# Designing a minibinder against ribosomal protein uL29c

The surface our binder covers is mostly helical, a strip of hydrophobic side chains bordered by charged ones and ending in a loop. It belongs to the large ribosomal subunit protein uL29c from Eustigmatophyceae. All structures and outcomes here are computed, so experiments might show something different.

Target sequence: MSLPKYKDLKNYELAEIETQLVKAKKELLFLRIQKANFSRFSPHLMTHTRHQISQLLTRKRSLQTSSIRAK

Starting binder, 87 residues: SAEARLAAAARKAIDIQYDKMLVRIRKVIAEIRKTGSYALIDKFIASERARNGAIFGKKFPNEPPLAEDLVDGNILEIEDIFPEELH

At the start, binder helix 1 lies along target V22, K26, L29, F30, I33 and F38. A binder loop reaches target N37, and helix 3 brings acidic side chains to target K25, R32, K60 and R61. Each variant is made from the running best and compared with it.

## The charged border and the hydrophobic strip

What would you expect if R11M/D80V were applied to the binder?

Prediction: Weaker binding, likely. Binder R11 forms a salt bridge with target E27 and leans on F30, while binder D80 pairs with target R61. With both charges gone, the variant cannot be placed reliably. Lost charge pairing is a plausible cause, though either swap could be responsible.

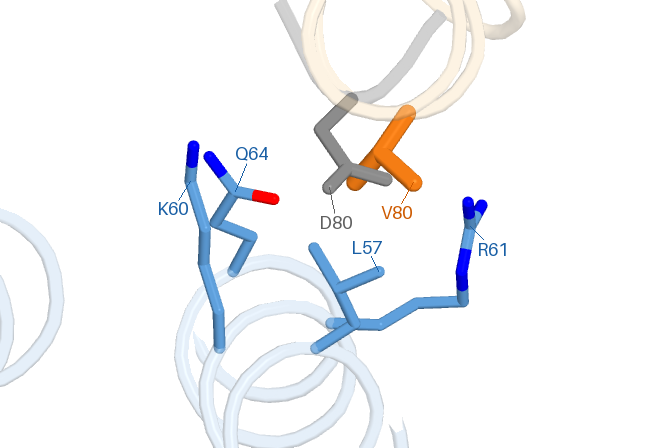
D80V, overlaid on the earlier pose near target L57, K60 and R61, with the old side chain gray, the new one orange and target residues blue. Throughout, dashed lines are the polar contacts of just the one model drawn; the description keeps to bonds found in a majority of the models.

Is binding preserved in the P65M variant?

Prediction: Yes, essentially preserved. Neither proline nor methionine at this helix 3 position holds a lasting contact with the target. Contacts elsewhere rearrange to no net benefit, so we keep the starting design.

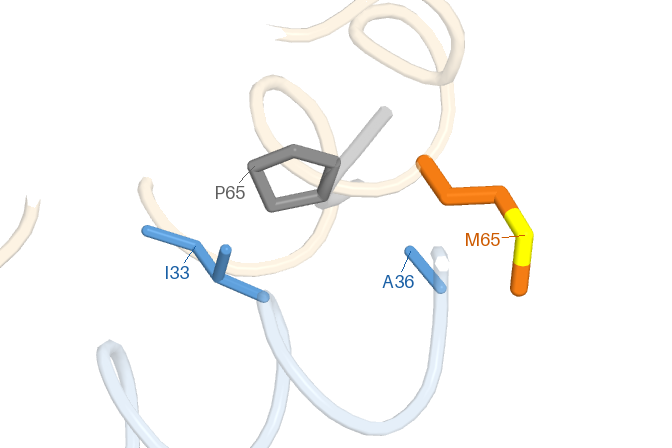
P65M beside target I33 and A36.

Is this binder improved by I14L/F60Q?

Prediction: It appears not; binding worsens sharply. Binder I14 nestles among target K26, L29, F30 and I33, and F60 in the binder's loop covers target I33 and N37. The variant has no dependable pose. Leucine branches differently and glutamine is polar, so either could spoil the hydrophobic fit.

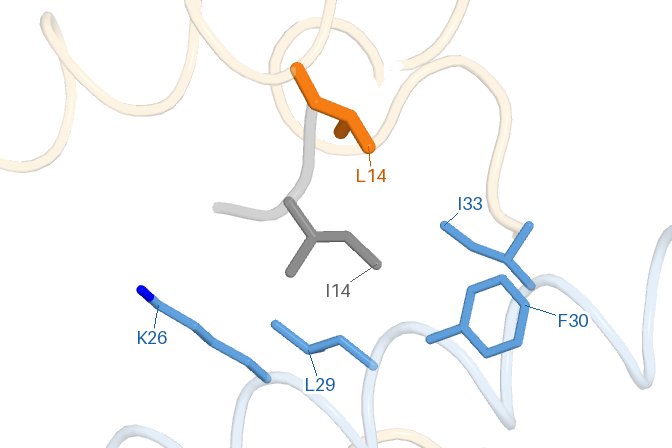
I14L on the earlier pose, among target K26, L29, F30 and I33.

## Binder helices 2 and 3

What would you expect from N52Y/D69N?

Prediction: Stronger binding, probably. Binder N52 has no regular partner, whereas tyrosine grazes target L29. At binder position 69, a salt bridge with target R32 becomes a hydrogen bond, and asparagine also meets target L29, which binder L70 releases. Better coverage of that leucine may help, but neither swap is tested alone. Both enter the running best.

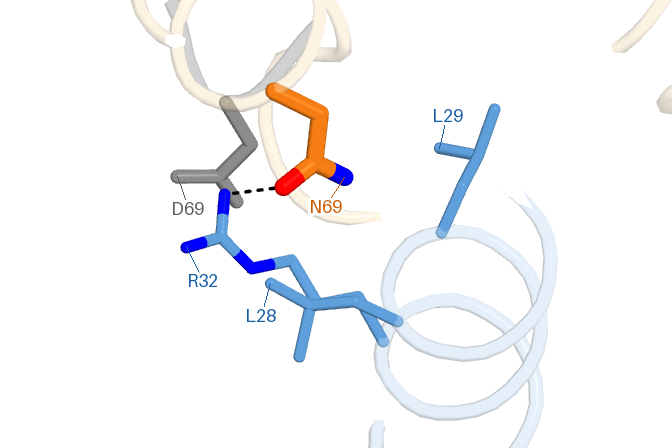
D69N with target L28, L29 and R32.

Does the S47M variant preserve binding?

Prediction: Yes, much as before. This helix 2 position engages the target with neither side chain. Elsewhere, binder E63 gains contact with target R32 and I33, while binder F56 and N69 lose some packing. The swap is not kept.

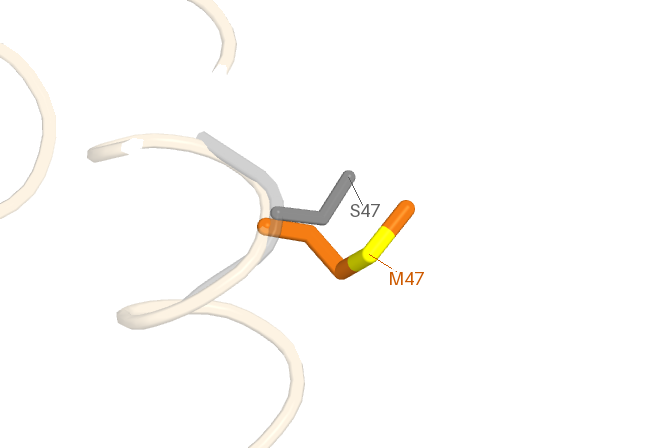
S47M, with no target residue near enough to draw.

## Binder helix 1 and the loop region

Does I14Q improve the binder?

Prediction: It appears not; binding is far weaker. This single swap puts a polar amide where isoleucine lay against target L29, F30 and I33, and no convincing pose remains. The likely lesson is that this greasy patch cannot repay an amide for the water it must shed.

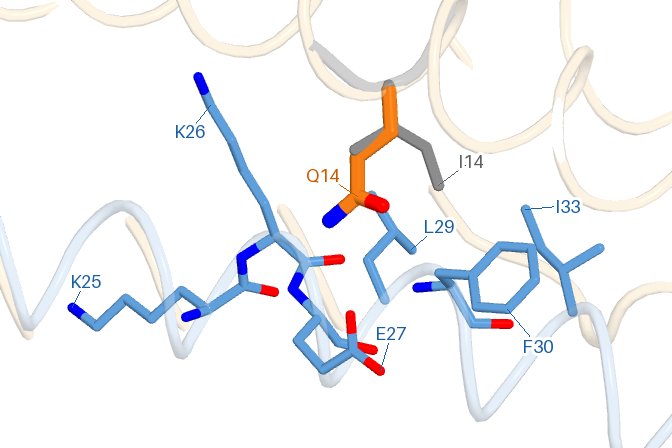
I14Q on the earlier pose, near target K26, L29, F30 and I33.

What should happen with N62D/L66V?

Prediction: Expect much weaker binding. In the binder's loop, N62 rests against target A36 and makes a backbone hydrogen bond to target N37; binder L66 only skims target L29. The variant finds no settled placement. The added charge could be at fault, as could valine's poorer fit in a helix.

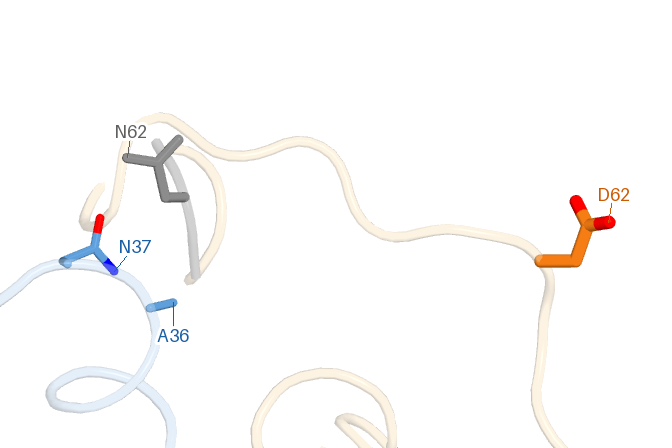
N62D on the earlier pose, beside target A36 and N37.

Is binding preserved with A10F/D15G?

Prediction: No, it is greatly reduced. Binder A10 sits against target F30, and binder D15 pairs with target K26. After the swaps, the pose is uncertain. Phenylalanine may crowd a tight space, while glycine removes a charge and may loosen helix 1.

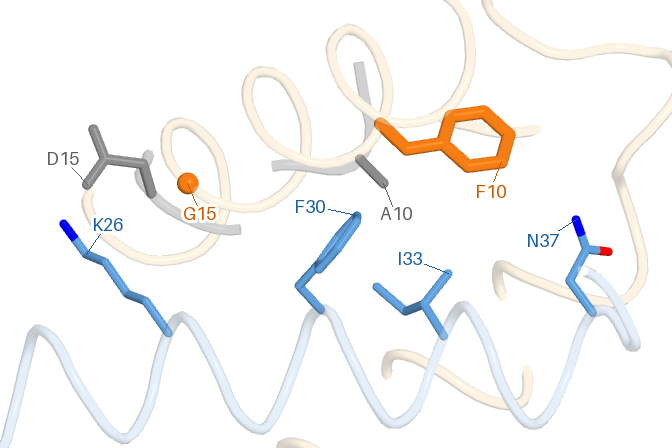
A10F/D15G with target K26, F30, I33 and N37.

Is the binder improved by I14V/D80E?

Prediction: It appears not; binding worsens. Valine keeps target K26, L29 and F30 but falls short of I33, which binder Y52 and P64 now touch. Binder position 80 makes only glancing contact with either acid. Valine may fill the site less well than isoleucine, though the second swap clouds that inference.

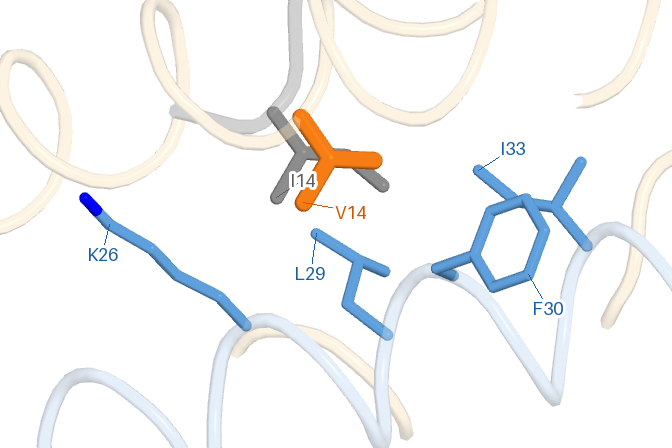
I14V among target K26, L29, F30 and I33.

## Binder helices 1 and 3

What would you expect from I25L in the binder?

Prediction: Stronger binding, probably. Neither side chain at this helix 1 position keeps hold of the target, so the contacts do not explain the gain. An effect on the binder's own packing is possible. I25L joins N52Y/D69N in the running best.

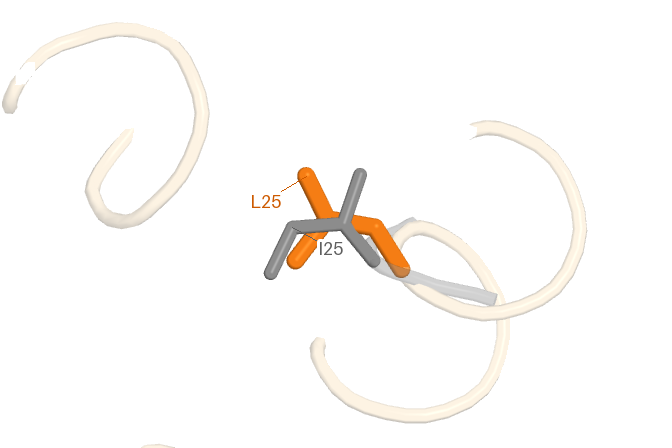
I25L, with no target residue within drawing distance.

Is binding preserved in the N74F/E77Q variant?

Prediction: Preserved and greatly improved. Binder N74 lay against target R32; phenylalanine instead settles on target L29. Binder E77 by now only brushes target K25, I53 and L57, whereas glutamine hydrogen bonds to the backbone of K25. A ring suits leucine, and an amide can donate a hydrogen bond as a carboxylate cannot, so both swaps may contribute.

The pose also shifts. Binder R26 now pairs with target E18, and binder L66 reaches target N37 and F38. Meanwhile binder A10 leaves target F30, and binder I14 and F60 leave target I33. This variant becomes the running best.

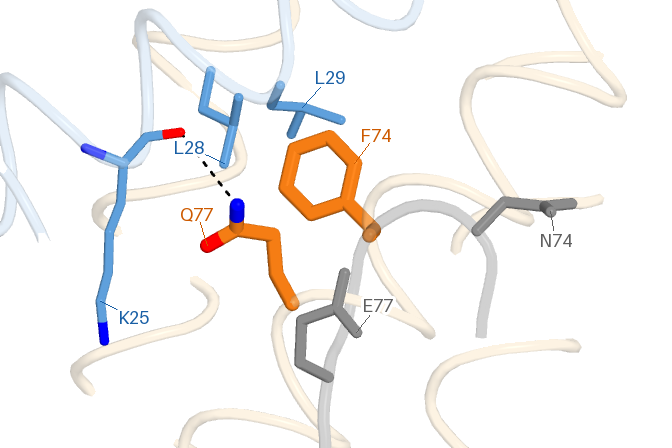
N74F/E77Q near target K25, L28 and L29, with the old binder laid onto the new pose.

## Along the target helix from V22 to I33

Is this binder improved by D15E/Y18D?

Prediction: It appears not; binding falls steeply. Binder Y18 spreads across target V22, K26 and L29, and binder D15 pairs with that same lysine. No reliable pose survives. Since glutamate retains the charge, trading a broad ring for a small acid is the likelier cause.

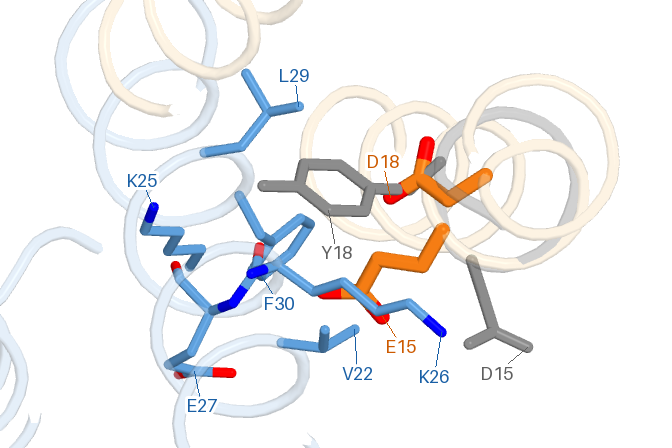
D15E/Y18D on the earlier pose, near target V22, K26 and L29.

What would you expect if we applied R11M/L70A?

Prediction: Much weaker binding, likely. Methionine keeps arginine's contact with target F30 but loses the salt bridge to target E27. Alanine scarcely reaches target I33, which leucine covered. Both variants containing R11M fare worse, which suggests that the bridge matters, although neither isolates it.

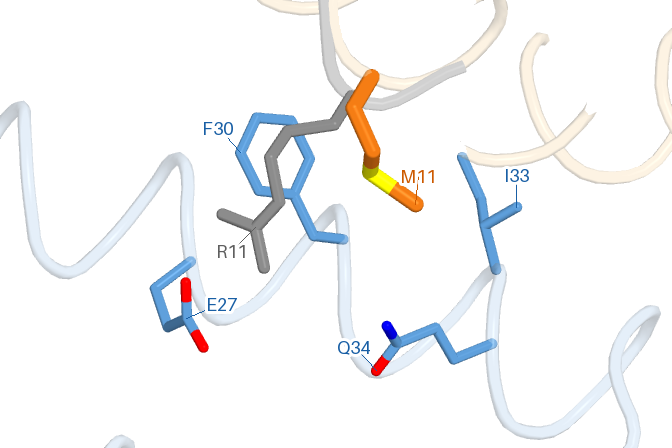
R11M with target E27, F30 and I33.

Does the L22K variant preserve binding?

Prediction: No, it drops substantially. Binder L22 makes a hydrophobic contact with target V22, and with lysine the complex has no well-defined arrangement. A charge is probably costly against valine, which offers it no partner.

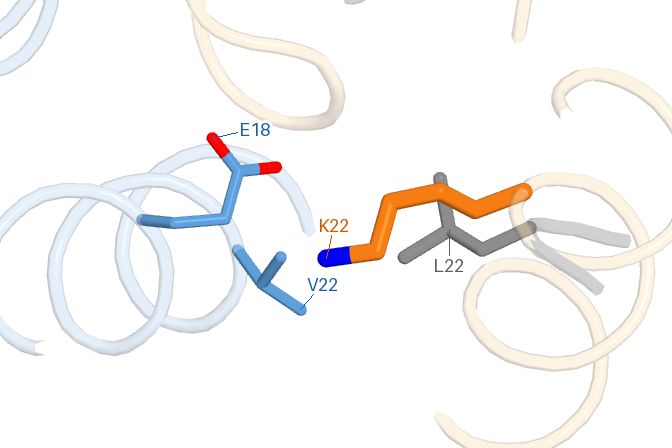
L22K on the earlier pose, beside target E18 and V22.

## Around target E18 and K26

Does D15Q/R26H improve the binder?

Prediction: It appears not; little changes. Glutamine replaces the salt bridge to target K26 with a hydrogen bond, and histidine gives up arginine's bridge to target E18. Neither pairing seems essential, perhaps because water competes for such charges. The running best stays.

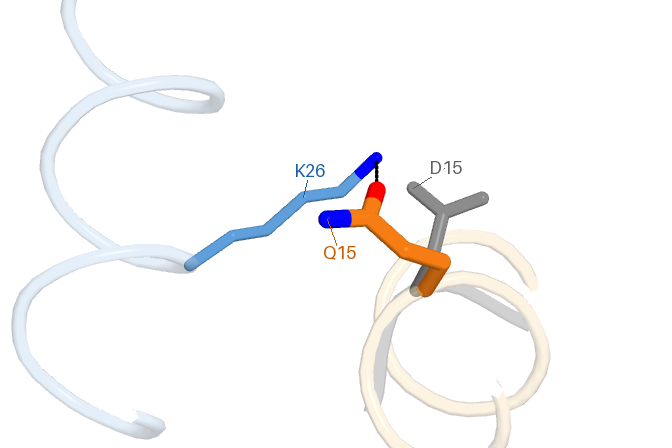
D15Q beside target K26.

What would you expect from R26K/L76A?

Prediction: Roughly unchanged binding. Lysine keeps the positive charge but not the bridge to target E18, and alanine loses leucine's faint touch on target R32. Both contacts look dispensable, and neither swap is carried forward.

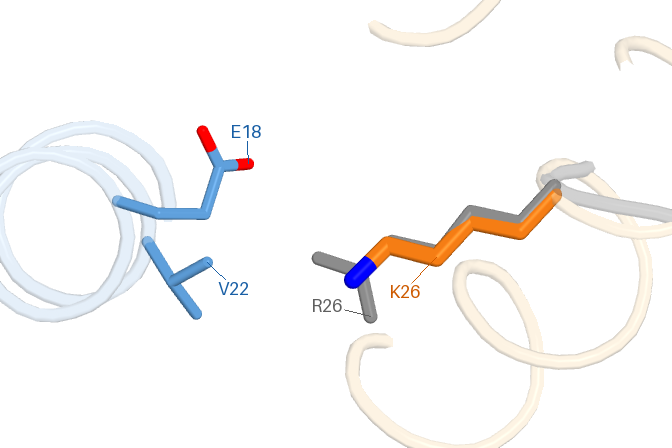
R26K with target E18 and V22.

## The whole interface

The best design overall carries I25L/N52Y/D69N/N74F/E77Q. It is predicted to bind far better than the start, with a confidently modelled interface.

Final sequence: SAEARLAAAARKAIDIQYDKMLVRLRKVIAEIRKTGSYALIDKFIASERARYGAIFGKKFPNEPPLAENLVDGFILQIEDIFPEELH

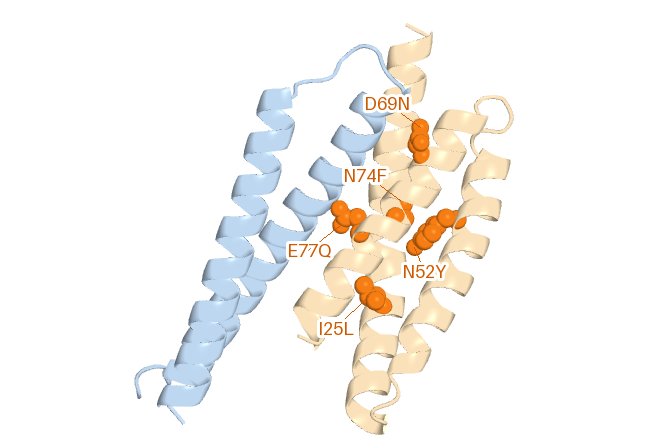
The final complex, with the target pale blue, the binder pale orange and side chains that differ from the start as orange spheres.

So what does this target want? The predictions favor a hydrophobic face on binder helix 1: isoleucine at 14 against target L29 and F30, tyrosine at 18 across target V22 and L29, and leucine at 22 against target V22. Alongside it, they favor keeping binder R11 opposite target E27 and offering target K26 an acid or amide at binder position 15.

On helix 3, they favor binder L70 against target I33, an aromatic ring at 74 on target L29, and neutral amides at 69 and 77, which in the final pose hydrogen bond to target N37 and the K25 backbone. Leucine at binder position 25 helps without steady contact.

The clearest things to avoid are a polar side chain at binder position 14 and a charge at 22. With less certainty, because the swaps came in pairs, the predictions also disfavor reshaping binder I14, enlarging A10, shrinking L66 or L70, and placing an acid at 18 or 62.